# Fitting a nanobody to the protein component of ribonuclease P

This site on the ribonuclease P protein component of a Rhodospirillaceae bacterium poses a mixed chemical problem. A binder must pair with the exposed backbone of an N-terminal segment, cover a hydrophobic helical patch and accommodate the charged side chains around it.

Target sequence: MPQTALISVLKKRSEFTAVSAVRKRFVTPGFIMQIAPRDPSLTPPIAYGLTTSKKMVSNLAVDRNRARRRLRALVQEYLPALGAPHTNYVFLARKEILSLPHATLRQDLEKAIQRLKL

Starting nanobody: QVQLVESGGGLVQAGGSLRLSCAASGSIFAPLAYGWYRQAPGKQRELVATIFDDGHTYYADSVKGRFTISRDNAKNTVYLQMNSLKPEDTAVYYCRHIFYESGGLIAYWGQGTQVTVSS

Modelled complex:
């Protein structure tokens, strides 16, 4: 089989809104994972987006930046191998990501991937 | 380019065992993960098991306790030991390897090997 690029990053607000509109989500203490079908003609077959907000994380920008970094590291490490093809993912950071161990976040992501299907 | 070749598929009675192998050839660069997927007729391809470069493993719930993924780095080979096979395990099994290359993460897929489990 030929090689393919595997994963990309969602950037447009409309892409985030489209994922939210499918209403398929899994809530963990540190993040919420949302999924939606990705047009099968798109390359790469998997894409993800990250959201940090004052409401869900903190009024302090330093906290939101740290939450985003922790969420990005988690997603970049595991989603390429664990994500389903032809799927858009959006991860919403929650306040608890600032304090949860990485191993706990990994276990929560694995459970989310296992449980949430299109 | 990396080429992946699966072997070890076949016909087996329910309760039996098979061991799949996936040998990689070509230039290998900065591995992230190695894995097995399967696809039954009319169904979406699904992840079965992954082994990460640091040795951490992941299994789909449907195969936990029955299947074991392992690797032999000297042979650039990934294995899937499948025990206690069930008819619902019938599928084409594909290996997939993910490497870092210039331009990002790249996946390489094998051609697939058929596994058929009869009742």
């Amino acid at each position: 089989m030929p090689q393919t690029a595997l994963i990309s990053v969602l950037k447009k607000r409309s892409e985030f809104t489209a994922v939210s509109a499918v209403r398929k989500r899994f809530v963990t203490p540190g993040f919420i994972m949302q999924i939606a079908p990705r047009d099968p003609s798109l390359t790469p077959p998997i894409a993800y987006g990250l959201t940090t907000s004052k409401k869900m994380v903190s009024n302090l920008a330093v906290d939101r930046n740290r939450a985003r970094r922790r969420l990005r590291a988690l997603v970049q490490e595991y989603l390429p191998a664990l994500g389903a093809p032809h799927t858009n993912y959006v991860f919403l950071a929650r306040k608890e990501i600032l304090s949860l161990p990485h191993a706990t976040l990994r276990q929560d992501l694995e459970k989310a991937i296992q449980r949430l299907k299109l | 380019q990396v080429q992946l070749v699966e072997s070890g598929g076949g016909l087996v009675q329910a309760g039996g065992s098979l061991r799949l192998s996936c040998a990689a050839s070509g230039s290998i660069f900065a591995p992230l993960a190695y894995g097995w997927y399967r696809q039954a007729p009319g169904k979406q391809r699904e992840l079965v098991a992954t082994i990460f470069d640091d040795g951490h493993t992941y299994y789909a719930d449907s195969v936990k306790g029955r299947f074991t993924i392992s690797r032999d780095n000297a042979k650039n080979t990934v294995y899937l030991q499948m025990n206690s096979l069930k008819p619902e395990d019938t599928a084409v099994y594909y290996c997939r390897h993910i490497f870092y290359e210039s331009g990002g993460l790249i996946a390489y897929w094998g051609q697939g090997t058929q596994v058929t489990v009869s009742s």

All structures and outcomes here are computed predictions, and no binding has been measured. Numbering is sequential along each chain rather than by an antibody scheme.

Initially, the binder's CDR3 loop runs along target residues Gln3 to Leu6. CDR2 and the nearby framework cover the target's Tyr78, Ala81 and Leu82 and reach its polar rim at Arg106, Glu110 and Gln114. Each step alters the running best, and its substitutions are carried forward only if the variant ranks higher.

## The CDR2 face and the base of CDR3

Step 1 puts glutamate in place of Tyr58, arginine in place of Tyr59, leucine in place of Ile98 and tryptophan in place of Tyr108. The first two hydrogen-bond to target Gln114, with Tyr58 also covering target Leu82 and Glu110. Ile98 touches target Leu6 and Ala81, and Tyr108 bonds to target Gln3.

The variant ranks far lower and cannot be placed reliably. Repulsion between binder Glu58 and target Glu110 may contribute.

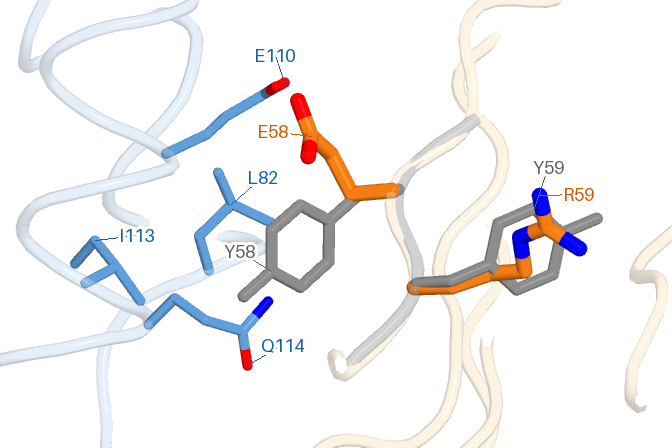
Glutamate in place of Tyr58 and arginine in place of Tyr59, overlaid on the earlier pose, with old side chains gray, new ones orange and target Leu82, Glu110 and Gln114 blue. Dashes in these pictures mark polar contacts in a single prediction; the text counts only contacts that most of the models share.

Step 2 tries leucine in place of Arg96, which grazes target Pro80 and Ala81, and glutamate in place of Ala107, which pairs with the backbone of target Thr4 and rests on target Leu6.

The calculation strongly disfavors the pair, yielding no dependable complex. A carboxylate beside a leucine could be costly, but either substitution might be responsible.

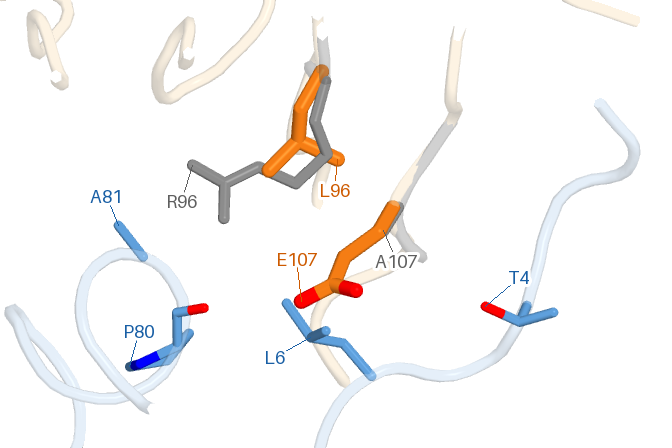
Glutamate in place of Ala107 and leucine in place of Arg96, overlaid on the earlier pose near target Thr4, Leu6, Pro80 and Ala81.

Step 3 combines glutamine in place of Tyr34, phenylalanine in place of Tyr58 and valine in place of both Ile98 and Ile106. Tyr34 has no lasting contact, while Tyr58 bonds to target Gln114, Ile98 covers target Leu6 and Ala81, and Ile106 lies on target Gln3 and Thr4.

This design underperforms in silico. Phe58 loses the hydrogen bond and both valines lose packing, although binder Arg96 gains a bond to the target's Pro80 backbone. Thinner hydrophobic coverage is a plausible cause.

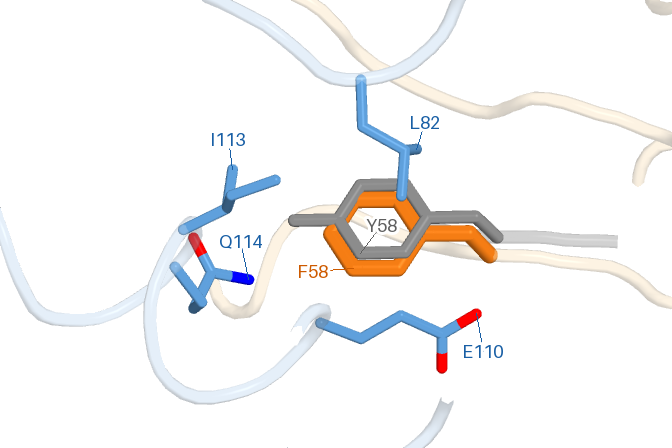
Phenylalanine in place of Tyr58, beside target Leu82, Glu110 and Gln114.

Step 4 introduces phenylalanine in place of Leu32, alanine in place of Thr50, aspartate in place of Leu105 and leucine in place of Tyr108. Both original leucines touch target Pro80, and Leu105 also pairs with the target's Leu6 backbone. Thr50 skims the helical patch, and Tyr108 bonds to target Gln3.

A much weaker binder is expected, with no trustworthy pose. Charge beside the nonpolar proline is one possible reason.

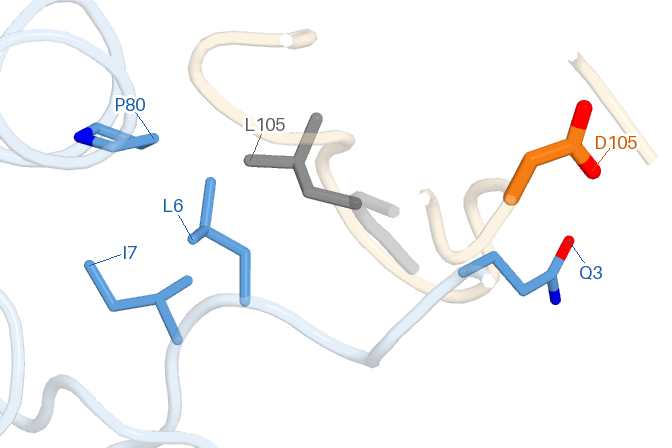
Aspartate in place of Leu105, overlaid on the earlier pose near target Leu6, Ile7 and Pro80.

Step 5 isolates leucine in place of Arg96, a residue in only light contact with target Pro80 and Ala81.

This alone is predicted to weaken binding greatly, leaving the pose uncertain. Such slight contacts do not explain the loss, though arginine may supply a long polar reach toward the target's backbone.

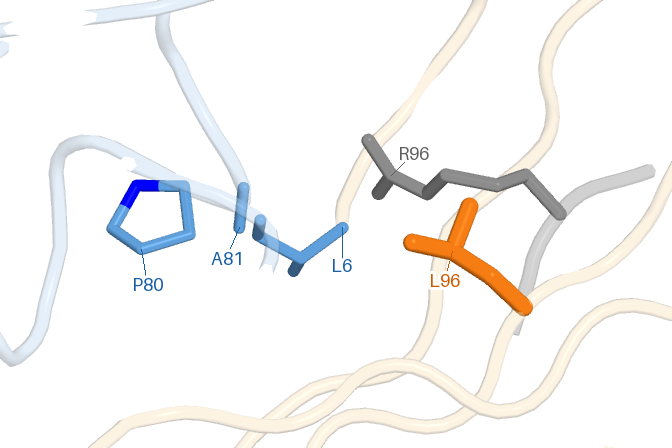
Leucine in place of Arg96, near target Leu6, Pro80 and Ala81.

## The N-terminal segment and the polar rim

Step 6 puts asparagine in place of Tyr59, whose backbone bonds to target Gln114, and histidine in place of Leu105, which pairs with target Leu6 and touches target Pro80.

The variant ranks higher and becomes the running best. The backbone interactions persist, and His105 now meets target Ile7 as well as Pro80. Its flat ring may fit this surface more fully, although Asn59 could also contribute.

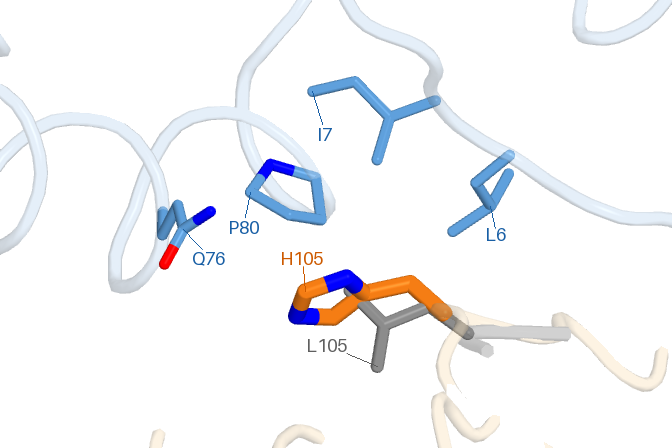
Histidine in place of Leu105, among target Leu6, Ile7, Gln76 and Pro80.

Step 7 brings threonine in place of Ile28, phenylalanine in place of Tyr58, valine in place of Ile106 and leucine in place of Tyr108. Ile28 makes no regular contact, Ile106 lies along target Gln3 to Ala5, and the tyrosines bond to target Gln114 and Gln3, respectively.

The calculation favors this set, and all four substitutions are kept. Phe58 packs against target Leu82, Glu110 and Gln114, Val106 against target Thr4, and Leu108 against target Met1 and Gln3, while Thr28 stays free. Packing may compensate for the lost hydrogen bonds. Phe58 and Val106 also appear in step 3, so their company evidently matters.

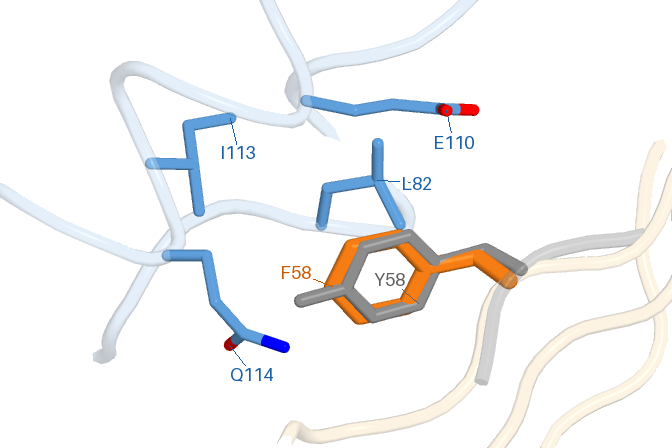
Phenylalanine in place of Tyr58, with target Leu82, Glu110, Ile113 and Gln114.

Step 8 tests aspartate in place of Glu101, which brushes target Gln3, and lysine in place of Ala107, which adjoins target Thr4 and Leu6.

Binding is predicted to weaken sharply, and no convincing pose emerges. Position 107 has now fared badly with either charge, suggesting a problem of size, though neither case is isolated.

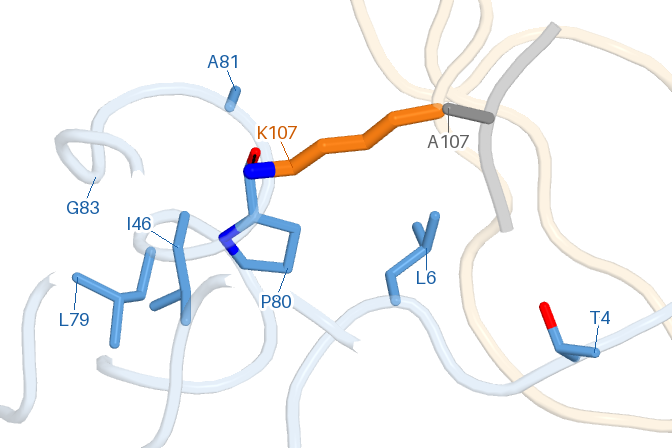
Lysine in place of Ala107, near target Thr4, Leu6, Pro80 and Ala81.

Step 9 uses leucine in place of Thr50, tyrosine in place of Phe58, lysine in place of Arg96 and glycine in place of Ala107. In the running best, Thr50 skims the helical patch, Phe58 spans patch and rim, Arg96 bonds to the target's Ala81 backbone, and Ala107 rests on target Leu6.

The result ranks lower. Leu50 covers target Ala81 and Leu82, and Tyr58 regains its bond, but binder Phe52 leaves target Leu82 and Asn59 releases target Gln114. Lys96 trades arginine's bond for contact with target Leu6, while Gly107 keeps only backbone pairing. The losses apparently outweigh the gains.

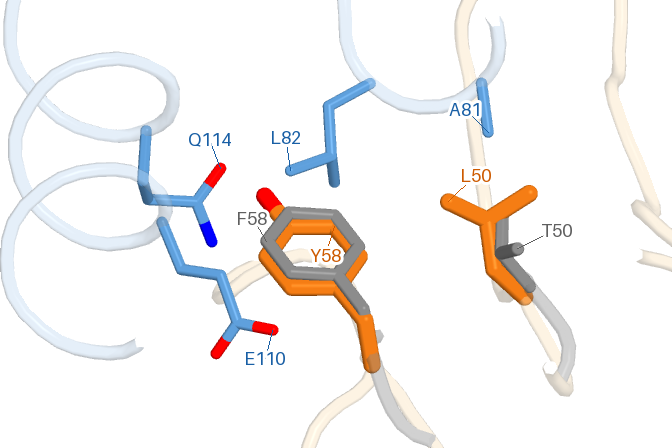
Tyrosine in place of Phe58 and leucine in place of Thr50, with target Ala81, Leu82, Glu110 and Gln114.

Step 10 sets proline in place of Ala33 and isoleucine in place of Arg96, Val106 and Leu108. Ala33 grazes target Ala81, to which Arg96 bonds, and the other two cover the target's N-terminal segment.

The design underperforms badly in silico. Ile106 spreads across target Gln3 to Ala5, but Ile108 loses target Met1, and Pro33 and Ile96 hold no stable contact. Given step 5, losing arginine is a likely factor.

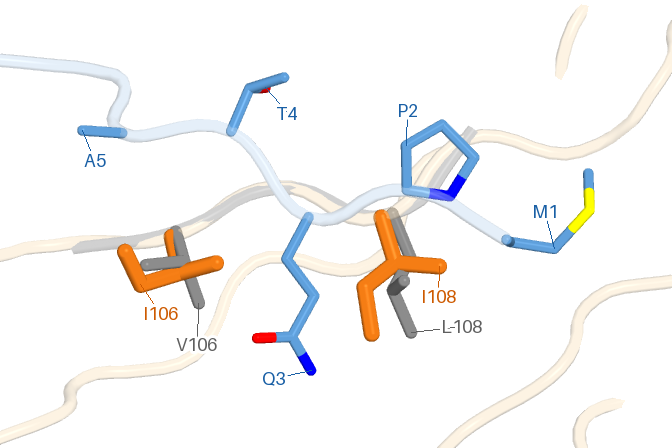
Isoleucine in place of Val106 and Leu108, along target Met1 to Ala5.

## The helical patch and its neighbors

Step 11 puts histidine in place of Phe52, alanine in place of Arg96, leucine in place of Ile98 and phenylalanine in place of Leu108. The first three converge on target Ala81, with Phe52 also covering target Tyr78 and Leu82. Leu108 touches target Met1 and Gln3.

The variant is heavily disfavored and finds no reliable orientation. A more polar ring on the patch may compound the loss of arginine.

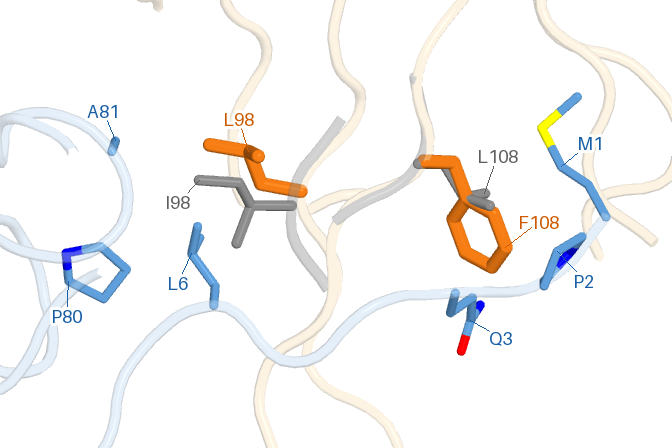
Leucine in place of Ile98 and phenylalanine in place of Leu108, overlaid on the earlier pose near target Met1, Gln3, Leu6 and Ala81.

Step 12 makes one substitution, leucine in place of Ala107, where the binder pairs with target Thr4 and touches target Leu6.

It ranks far lower, without a credible complex. Because leucine is uncharged, crowding of the paired backbones is the simplest inference that also covers glutamate and lysine.

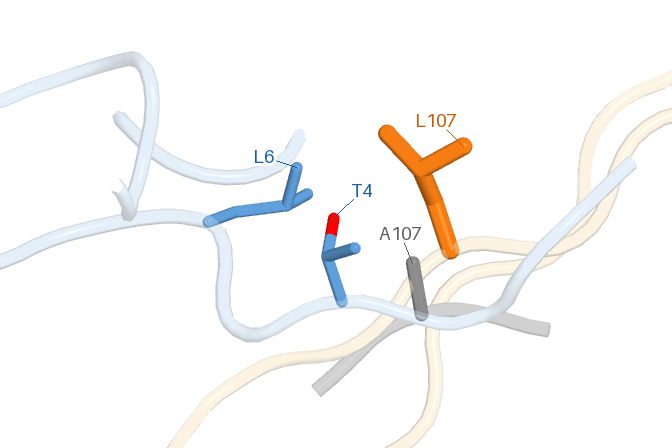
Leucine in place of Ala107, beside target Thr4 and Leu6.

Step 13 pairs valine in place of Phe52, which covers target Tyr78, Ala81 and Leu82, with serine in place of Asn59, whose backbone bonds to target Gln114.

This is expected to be a far weaker binder, and its placement is unresolved. Serine can offer the same backbone bond, so suspicion falls on valine, probably too short to span the patch.

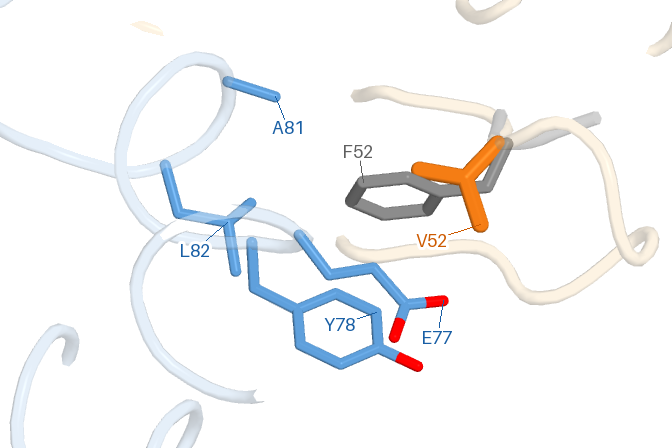
Valine in place of Phe52, overlaid on the earlier pose near target Tyr78, Ala81 and Leu82.

Step 14 has valine in place of both Thr50 and Phe52, lysine in place of His56 and leucine in place of Arg96. His56 hydrogen-bonds to target Arg106 and Glu110, while the others surround target Ala81.

The calculation strongly disfavors the combination and settles on no pose. Lysine might repel target Arg106, but Leu96 has already proved damaging alone.

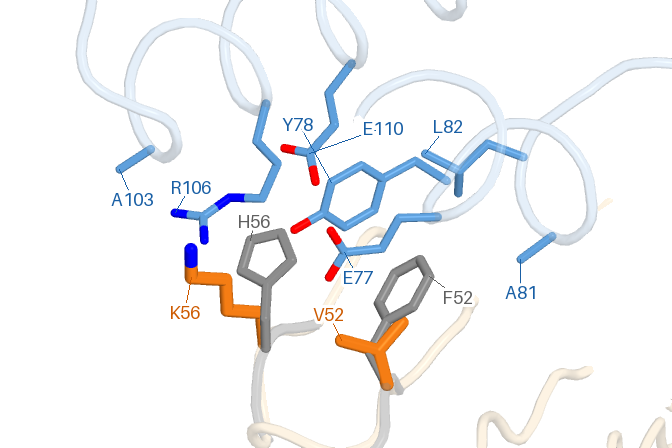
Valine in place of Phe52 and lysine in place of His56, overlaid on the earlier pose near target Tyr78, Leu82, Arg106 and Glu110.

Step 15 introduces serine in place of Ala33, leucine in place of Thr50, histidine in place of Phe58 and isoleucine in place of Val106. The first two skim the patch, Phe58 covers target Leu82, Glu110 and Gln114, and Val106 touches target Thr4.

The variant ranks much lower. Ser33 changes little, Leu50 presses on the patch, His58 keeps only target Leu82, and Ile106 shifts to target Gln3. The binder's Tyr37, Leu47 and Asn59 lose their contacts, and its Asp53 nears the like-charged target Glu77. As in step 9, bulk at position 50 may displace neighbors.

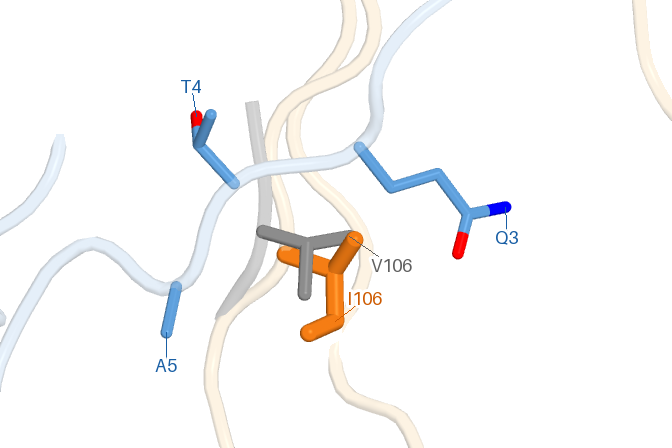
Isoleucine in place of Val106, alongside target Gln3, Thr4 and Ala5.

Step 16 tries glutamate in place of Phe52, over the helical patch, and lysine in place of Arg96, bonded to target Ala81.

A large loss of binding is predicted, with no well-defined complex. Burying a carboxylate on nonpolar surface is probably costly, and lysine may not reproduce arginine's bonding geometry.

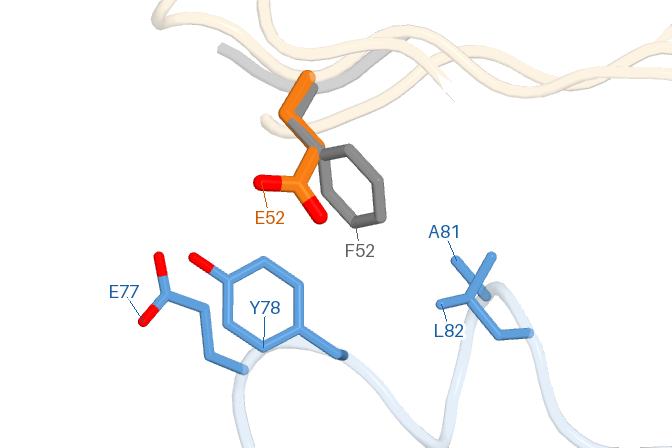
Glutamate in place of Phe52, overlaid on the earlier pose near target Glu77, Tyr78, Ala81 and Leu82.

## The edge at target Glu77

Step 17 puts serine in place of Asp54, whose negative charge lies close to that of target Glu77.

The substitution is predicted to strengthen binding and joins the running best. Ser54 has no persistent contact, but binder Leu32 settles onto target Glu77 and Pro80. Hydrogen bonds from Asn59 to target Gln114 and from His105 to target Gln76 disappear. Relief of repulsion is the likely benefit.

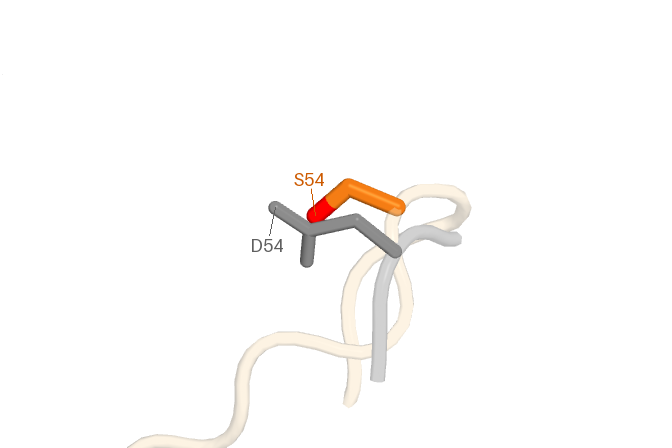
Serine in place of Asp54, with no target residue near enough to draw.

Step 18 combines alanine in place of Leu32, arginine in place of Asp53 and tyrosine in place of both Phe99 and Leu108. Leu32 covers target Glu77 and Pro80, Asp53 lacks a regular partner, and the other two rest on target Gln3.

The design underperforms in silico. Arg53 forms a salt bridge with target Glu77, which binder Tyr100 also engages, and both new tyrosines bond to target Gln3. However, Ala32 loses contact, Ile98 leaves target Pro80, and Arg96 gives up its bond for contact with target Leu6. The new polar interactions, which compete with water, may not repay these losses.

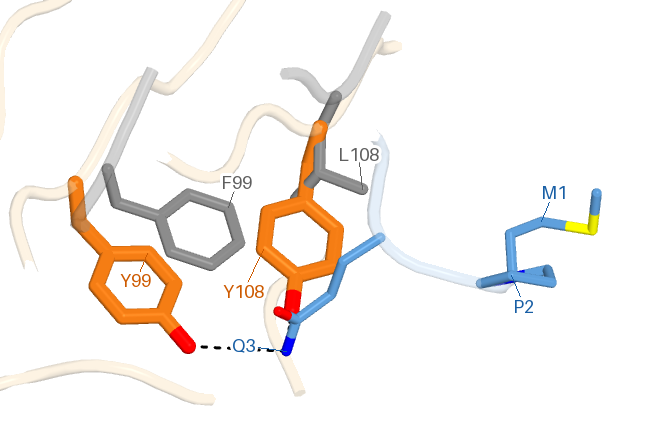
Tyrosine in place of Leu108 and Phe99, near target Met1, Pro2 and Gln3.

## What this target wants from a binder

The overall best is the design from step 17, which ranks far above the start and has a confidently predicted interface. It carries Thr28, Ser54, Phe58, Asn59, His105, Val106 and Leu108.

Final sequence: QVQLVESGGGLVQAGGSLRLSCAASGSTFAPLAYGWYRQAPGKQRELVATIFDSGHTFNADSVKGRFTISRDNAKNTVYLQMNSLKPEDTAVYYCRHIFYESGGHVALWGQGTQVTVSS

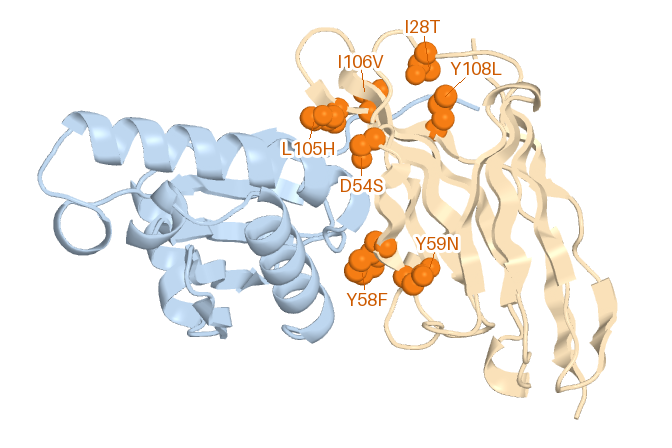
The final complex, with the target pale blue, the binder pale orange and side chains that differ from the start as orange spheres.

The predictions favor hydrophobic cover over the target's Tyr78, Pro80, Ala81 and Leu82, supplied by the binder's aromatic Phe52 and Phe58 and aliphatic Leu32, Leu47 and Ile98. Binder Tyr37 and Arg96 bond to the target's Ala81 backbone, and every variant lacking that arginine ranks lower. At the rim, binder His56 offers hydrogen bonds to target Arg106 and Glu110.

Along the target's N-terminal segment, the models favor backbone pairing through binder positions 105 and 107, with a small alanine at 107. His105, Val106 and Leu108 suit this region, although their benefits are seen only in combinations.

The calculations argue against bulk at binder position 107 and for neutral serine over aspartate at 54, near target Glu77. Less directly, they discourage leucine at 50, small or polar residues at 52, acids at 58 or 105, and giving up hydrophobic packing for extra polar contacts.